The target was a Lacal_2735 family protein from Gammaproteobacteria: MNHTHSGYVRIATITLLSVLSMFSFLKSNPTQKLKKQHSMLLEQAMQAQRRGDIRTYSRLTAEAEEIYTKIKNLSSE

The starting binder was a nanobody (VHH): QVQLQESGGGLVQPGGSLRLSCAASGDVFSIYIMGWYRQSPGKQRELVATISRDGRADHVYSVKGRFTISRENAKNAWYLQMNSLKPEDTGVYYCHALLSPRSMSWGQGTQVTVSS

This is the structural model for those sequences.
Amino acid sequence: MNHTHSGYVRIATITLLSVLSMFSFLKSNPTQKLKKQHSMLLEQAMQAQRRGDIRTYSRLTAEAEEIYTKIKNLSSE
Amino acid sequence: QVQLQESGGGLVQPGGSLRLSCAASGDVFSIYIMGWYRQSPGKQRELVATISRDGRADHVYSVKGRFTISRENAKNAWYLQMNSLKPEDTGVYYCHALLSPRSMSWGQGTQVTVSS
């Protein structure tokens, strides 16, 4: 039956693409979480500056710098 | 991307004045908040002042009344006017931009030395 043969080809194709996508995702996943943290810290820093909270602004930008350093280190490895 | 270049540092006596300049190039419209930081030998870099795109300025307590951050939109330049300088103000001064979308850029620093 050609239904069985067509189904196996589609299943195999989807499975291979899923494995390749997961492998690509795993290669980039360590930095994606850090990039989200970095963006959140900078957004919070902008809000702190808007309300004149210069101490919180200073802390959040320093934390974002640390996260940025981690991202750079992972990218260079 | 934004490139920042500081200038105006130097050697000055206590009680003296200096004006630091920060020139921005590249995607300067992305600059949301400009700040001045300083780093004394053996210490962590510390914030001195910030100014937002709409001109709202804030200064840390230790420099209030002596330092003033300002902006000159026509030149894409920011300034730190430093009056009544003290030996404890000695350090490398950096300008720093918080950019939209969310990233940061640092200048290379300019040395300020306050000594007798």

Residues are numbered sequentially along each chain, not by an antibody scheme. All structures and outcomes here were computed, and experiments might show something different.

The site was largely helical, with target L42, M46, I54 and Y57 offering a hydrophobic surface. Binder I33 in CDR1 and L98 in CDR3 both lay against target M46 and Y57. Around them, binder R56 in CDR2 hydrogen-bonded to target Q49 and R50, and binder R102 formed a salt bridge with target E43. The nanobody's framework also took part, through Y37, L47 and W106.

## Design 1: I33→T/D58→R/L98→A

The I33→T/D58→R/L98→A variant was predicted to bind far worse than the starting design. Binder I33 and L98 had covered target M46 and Y57, while binder D58 had only grazed the site. The variant could not be placed reliably. Shrinking both hydrophobic side chains plausibly undermined the interface, although the arginine may have contributed.

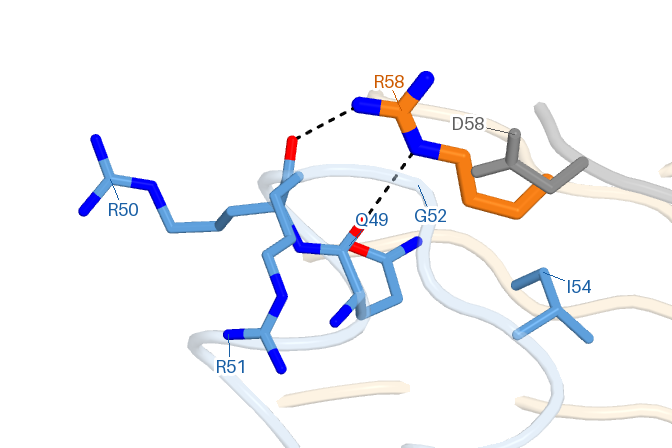
D58→R is shown with the old side chain in gray, the new one in orange, and target Q49, R50, R51, G52 and I54 in blue. In every panel, a dashed line is a polar contact in that particular model; the text counts only contacts that most of the models share.

## Design 2: I33→L/H59→Y/R102→I

I33→L/H59→Y/R102→I seemed to diminish predicted affinity greatly, and no dependable binding geometry emerged. Isoleucine could not reproduce the salt bridge from binder R102 to target E43, and leucine changed the branching of a side chain that had fitted against target M46, Q49 and Y57. Binder H59 had hardly reached target I54. The three effects could not be separated.

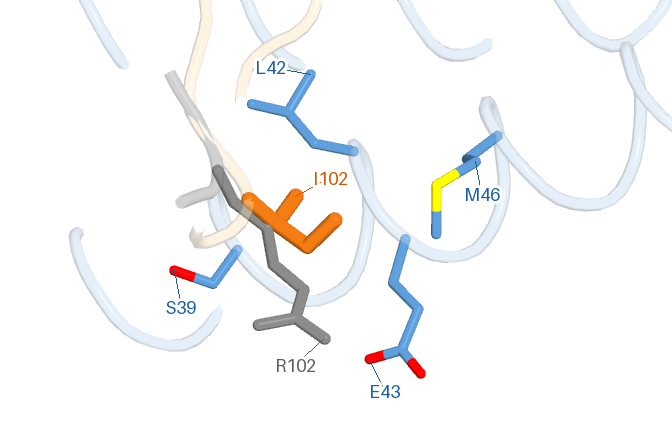
R102→I is shown with target S39, L42, E43 and M46.

## Design 3: T50→L

T50→L raised the binder's predicted affinity. Threonine at this CDR2 position had touched target Y57, and leucine reached both Y57 and I54. Binder D58 also settled against target I54 and binder M104 against target T61, while binder L47 left target Y57. In this background, the longer nonpolar side chain probably covered the hydrophobic patch better. This became the working design.

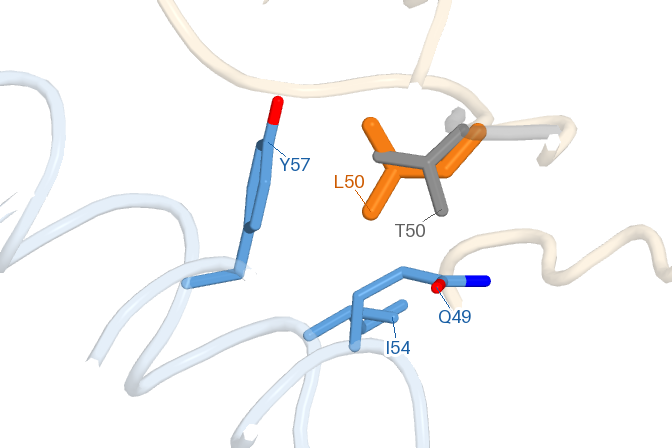
T50→L is shown with target Q49, I54 and Y57.

## Design 4: I33→F/D58→L

For I33→F/D58→L, the computed verdict was a large loss. Binder I33 had nestled among target M46, Q49 and Y57, and binder D58 had rested on target I54. The variant had no trustworthy placement. An aromatic ring may have been too bulky at position 33, but the leucine could share the blame.

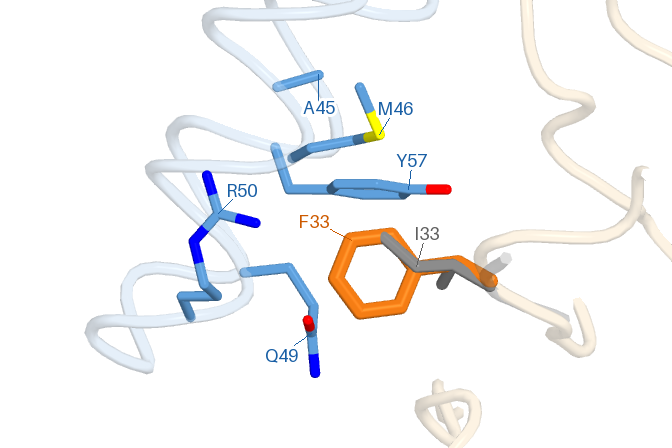
I33→F is laid onto the earlier design's pose, with target A45, M46, Q49, R50 and Y57.

## Design 5: I33→H

Relative to the working design, I33→H was expected to bind far worse. This replacement alone left the binder without a credible position on the target. Histidine is flat and polar, and presumably could not match the fit of branched, nonpolar isoleucine against target M46, Q49 and Y57.

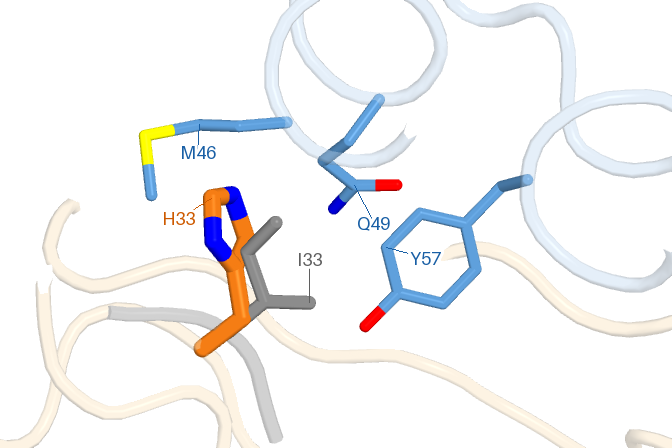
I33→H is shown with target M46, Q49 and Y57.

## Design 6: L50→F/R56→Q/R102→Y

Built into the working design, L50→F/R56→Q/R102→Y loosened predicted binding. Binder F50 added contact with target Q49, and binder Q56 kept the hydrogen bonds to the backbone of target Q49 and R50. Binder R102 had only skimmed the surface in the working design, whereas tyrosine lay across target S39, L42, E43 and M46. Elsewhere, binder D58 lost target I54 and binder M104 lost target T61. With so much contact gained, the decline had no clear explanation.

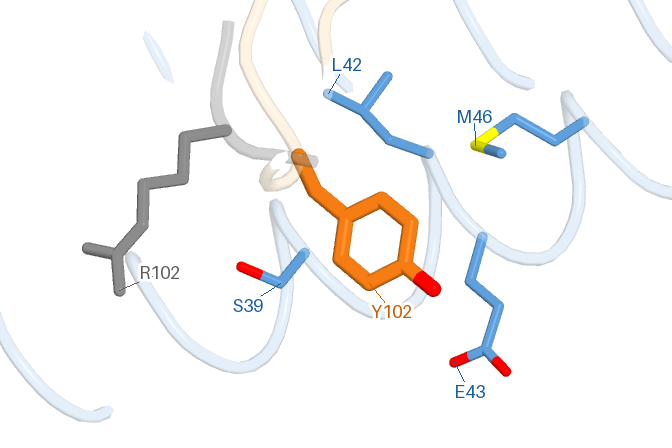
R102→Y is shown with target S39, L42, E43 and M46.

## Design 7: D58→N/L98→I/S103→F

The D58→N/L98→I/S103→F variant's modelled binding paralleled that of the working design. Binder N58 gained a hydrogen bond to target Q49, and binder I98 kept target M46 and Y57 while adding L42. Binder F103, like the serine before it, scarcely met the target. Losses elsewhere, including binder L50's contact with target I54, may have offset the gains. The variant was not carried forward.

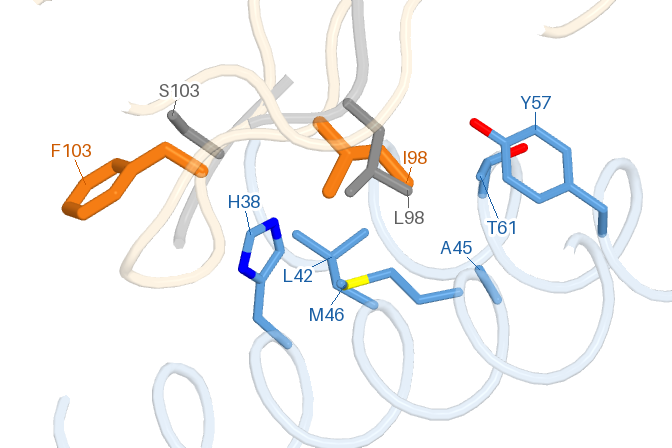
L98→I/S103→F is shown with target H38, L42, A45, M46, Y57 and T61.

## Design 8: L50→T/H59→W/L98→W

L50→T/H59→W/L98→W appeared to cut predicted affinity sharply. Binder T50 gave up target I54 but hydrogen-bonded to target Q49, and binder W59 stayed peripheral. Binder W98 touched a broad surface, including target L41, A45, Y57, L60 and T61, but lost target M46. Accommodating so large a ring may have strained the fit, though its effect was not isolated.

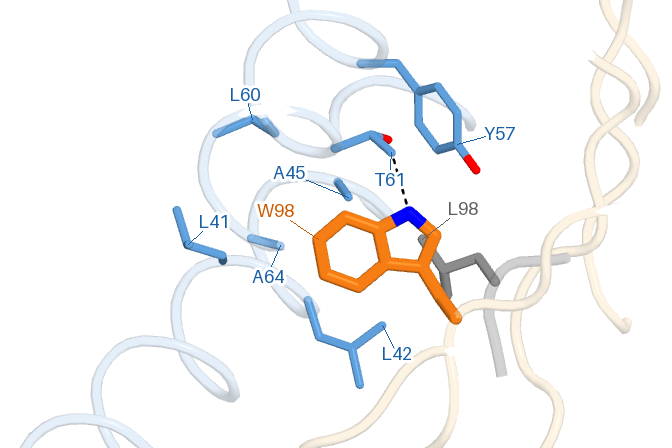
L98→W is shown with target L41, L42, A45, Y57, L60, T61 and A64.

## Design 9: I33→W

I33→W lowered the binder's computed affinity drastically. No reliable arrangement replaced isoleucine's contacts with target M46, Q49 and Y57. Tryptophan offered ample hydrophobic surface, so this result, together with histidine's, suggested that size and shape mattered here.

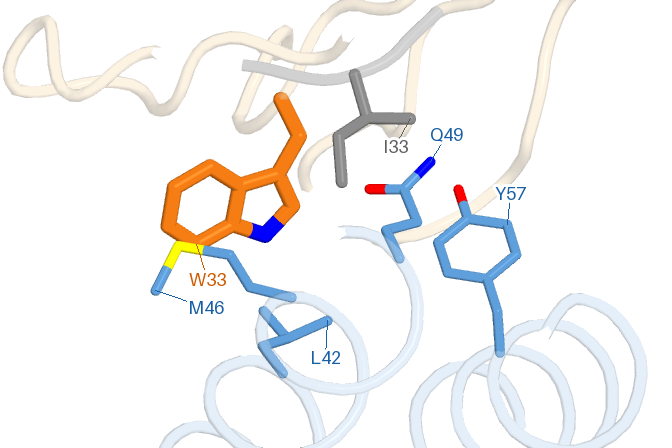
I33→W is shown with target L42, M46, Q49 and Y57.

## Design 10: R56→K/P101→S

For R56→K/P101→S, the predicted verdict was a gain. Binder R56 had hydrogen-bonded to the backbone of target Q49 and R50, which lysine merely brushed. Neither proline nor serine at binder position 101 made lasting contact. Binder R102 gained target L42, while binder I33 lost target M46. These contacts did not explain the improvement. Both replacements entered the working design.

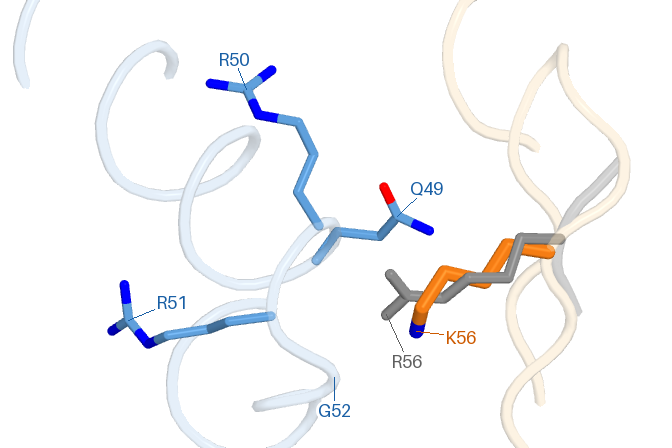
R56→K is shown with target Q49, R50, R51 and G52.

## Design 11: D58→N/S101→P/S103→G

Compared with the working design, D58→N/S101→P/S103→G was predicted to bind better. Binder N58 stayed against target I54 and added a hydrogen bond to target Q49; its amide, unlike aspartate, can donate as well as accept. In CDR3, where neither serine had held contact, the backbones of P101 and G103 hydrogen-bonded to target S39 and H38, respectively. Binder I33 also regained target M46. Glycine's flexibility may have let the loop settle closer, but the credit belonged to the set, and all three were carried forward.

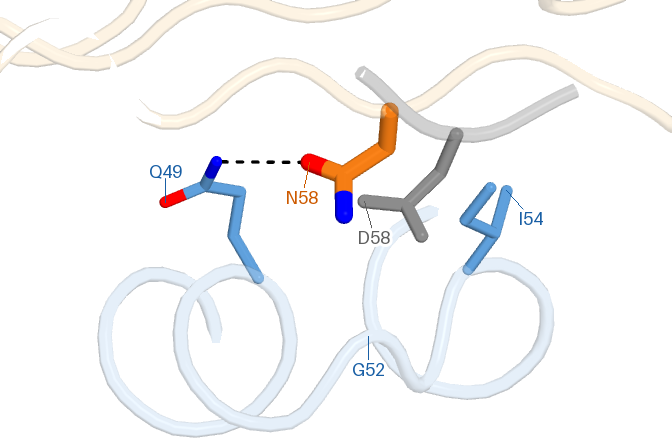
D58→N is shown with target Q49, G52 and I54.

## Design 12: L50→T/D54→E

Introduced into the working design, L50→T/D54→E roughly preserved predicted binding. Binder T50 kept leucine's contacts with target Q49 and Y57 and gained a hydrogen bond to Q49, while binder N58 lost its own, perhaps an even trade. Binder E54 only just reached target R50. The working design stayed unchanged.

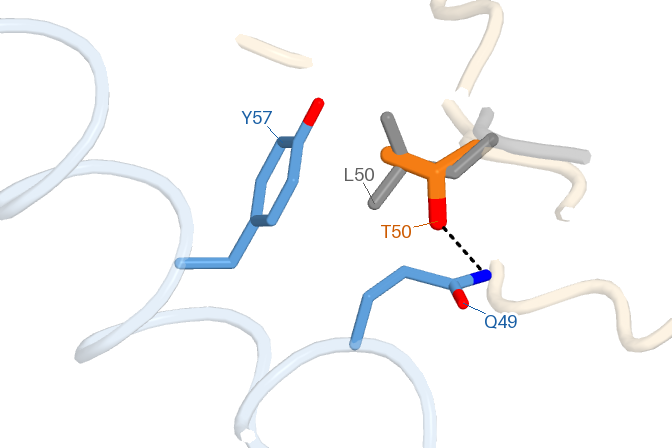
L50→T is shown with target Q49 and Y57.

## Design 13: D54→E

The D54→E variant's computed binding was about level with the working design's. Neither acidic side chain held a stable contact with the target, so the extra length probably had little to act on. Aspartate was retained.

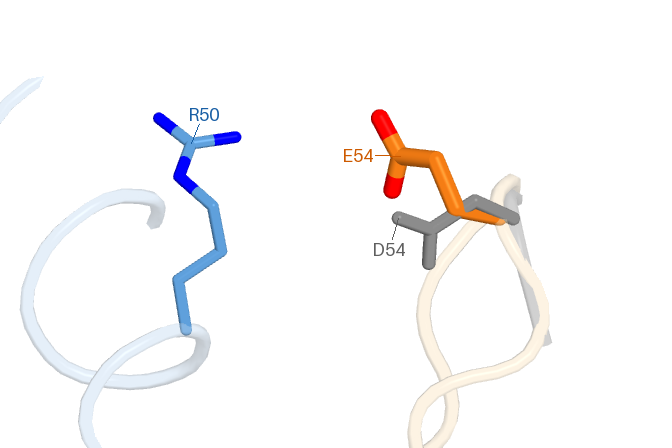
D54→E is shown with target R50.

## Design 14: L99→F/R102→K

L99→F/R102→K seemed to diminish modelled affinity. Binder F99 lost leucine's faint contact with target L42 and M46. Binder R102 had lain against target K35 and H38, whereas lysine met target S39. Although this removed a close approach between positive charges, the backbone hydrogen bonds from binder P101 and G103 disappeared, and binder L98 lost target M46. The pair may have unseated CDR3, and it was not kept.

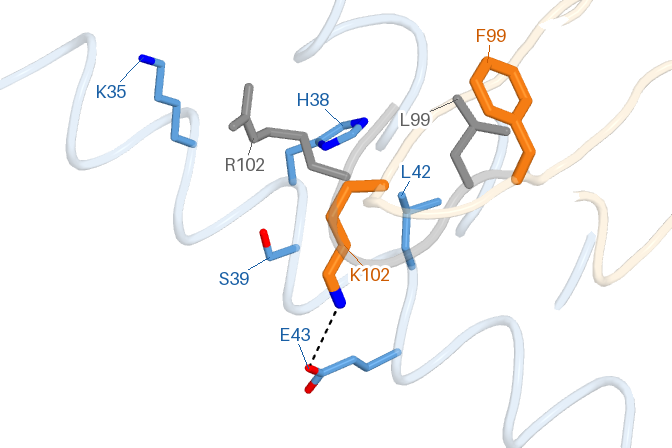
L99→F/R102→K is shown with target K35, H38, S39, L42 and E43.

## Design 15: Y32→G/L98→K/P101→N

Y32→G/L98→K/P101→N lowered predicted affinity steeply and left no convincing bound structure. Glycine removed a ring that had touched target M46, and lysine put a charge where leucine had met target L42, M46 and Y57. Asparagine replaced the proline whose backbone had bonded to target S39. Burying a charge was a plausible cost, but any of the three could have hurt.

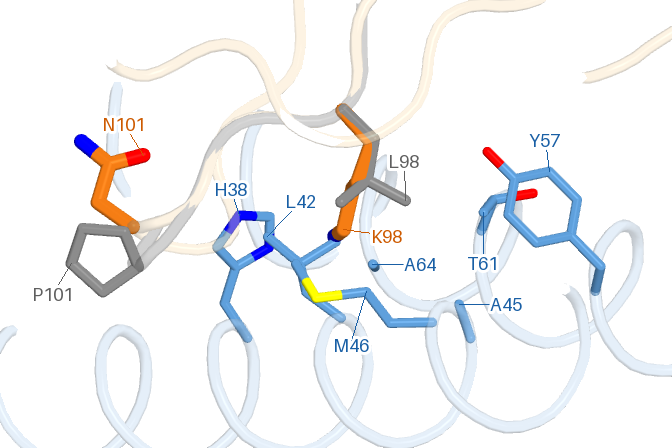
L98→K/P101→N is laid onto the earlier design's pose, with target residues including L42, M46 and Y57.

## Design 16: L50→T

For L50→T alone, the computed verdict was neutral. As in design 12, threonine kept contact with target Q49 and Y57 and took over the hydrogen bond to Q49 from binder N58. Leucine stayed, but its advantage in design 3 apparently depended on the surrounding sequence.

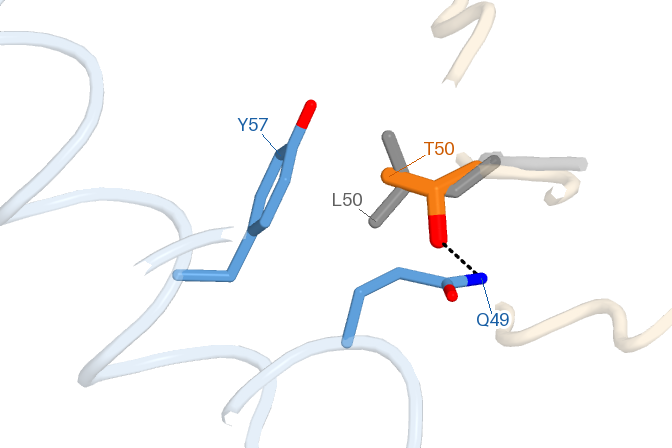
L50→T is shown with target Q49 and Y57.

## Design 17: S52→A

Relative to the working design, S52→A was expected to bind about the same. Serine and alanine both only grazed target Q49, suggesting that the hydroxyl was dispensable. A salt bridge appeared between binder D54 and target R50 without evident benefit, and the replacement was not adopted.

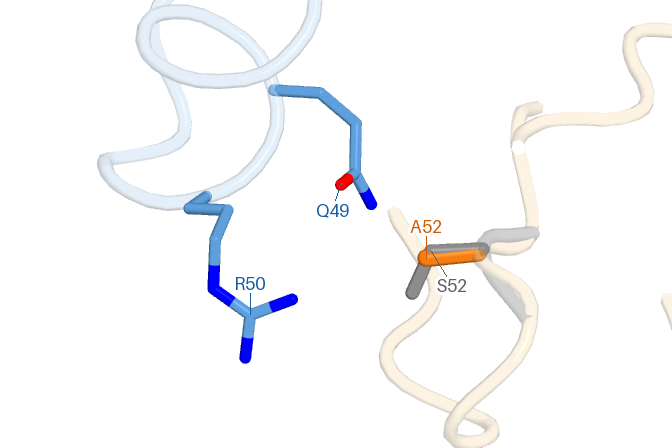
S52→A is shown with target Q49 and R50.

## The final design and the target's preferences

Design 11 was the best overall. It carried T50→L/R56→K/D58→N/S103→G relative to the start and was predicted to bind far better, with a confidently modelled interface.

Its sequence was: QVQLQESGGGLVQPGGSLRLSCAASGDVFSIYIMGWYRQSPGKQRELVALISRDGKANHVYSVKGRFTISRENAKNAWYLQMNSLKPEDTGVYYCHALLSPRGMSWGQGTQVTVSS

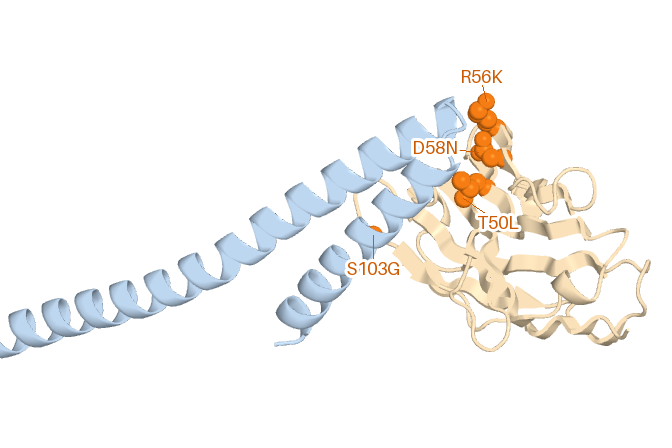
The final complex is shown with the target in pale blue, the binder in pale orange, and side chains that differ from the start as orange spheres.

The predictions favored medium-sized aliphatic side chains against target M46 and Y57: isoleucine at binder position 33 and leucine at 98, where isoleucine was tolerated in one combination. Around this center, binder Y32 covered target M46, binder L47 and V60 met target I54, and binder M104 and W106 lay against the helix bearing target E65.

In CDR2, they favored a hydrogen-bond partner for target Q49, supplied by binder N58 or T50, with leucine and threonine ultimately comparable at position 50. In CDR3, they favored P101, R102 and G103, which set the loop backbone against target H38 and S39. Binder K56, N58 and G103 were supported only in combinations, while positions 52 and 54 tolerated conservative replacements.

The predictions argued against replacing binder I33, especially with a ring, and less directly against a tiny, bulky or charged residue at 98 or changes that disturbed CDR3's backbone bonds. Overall, they favored a snug hydrophobic center edged with hydrogen bonds over larger side chains that merely touched more of the target.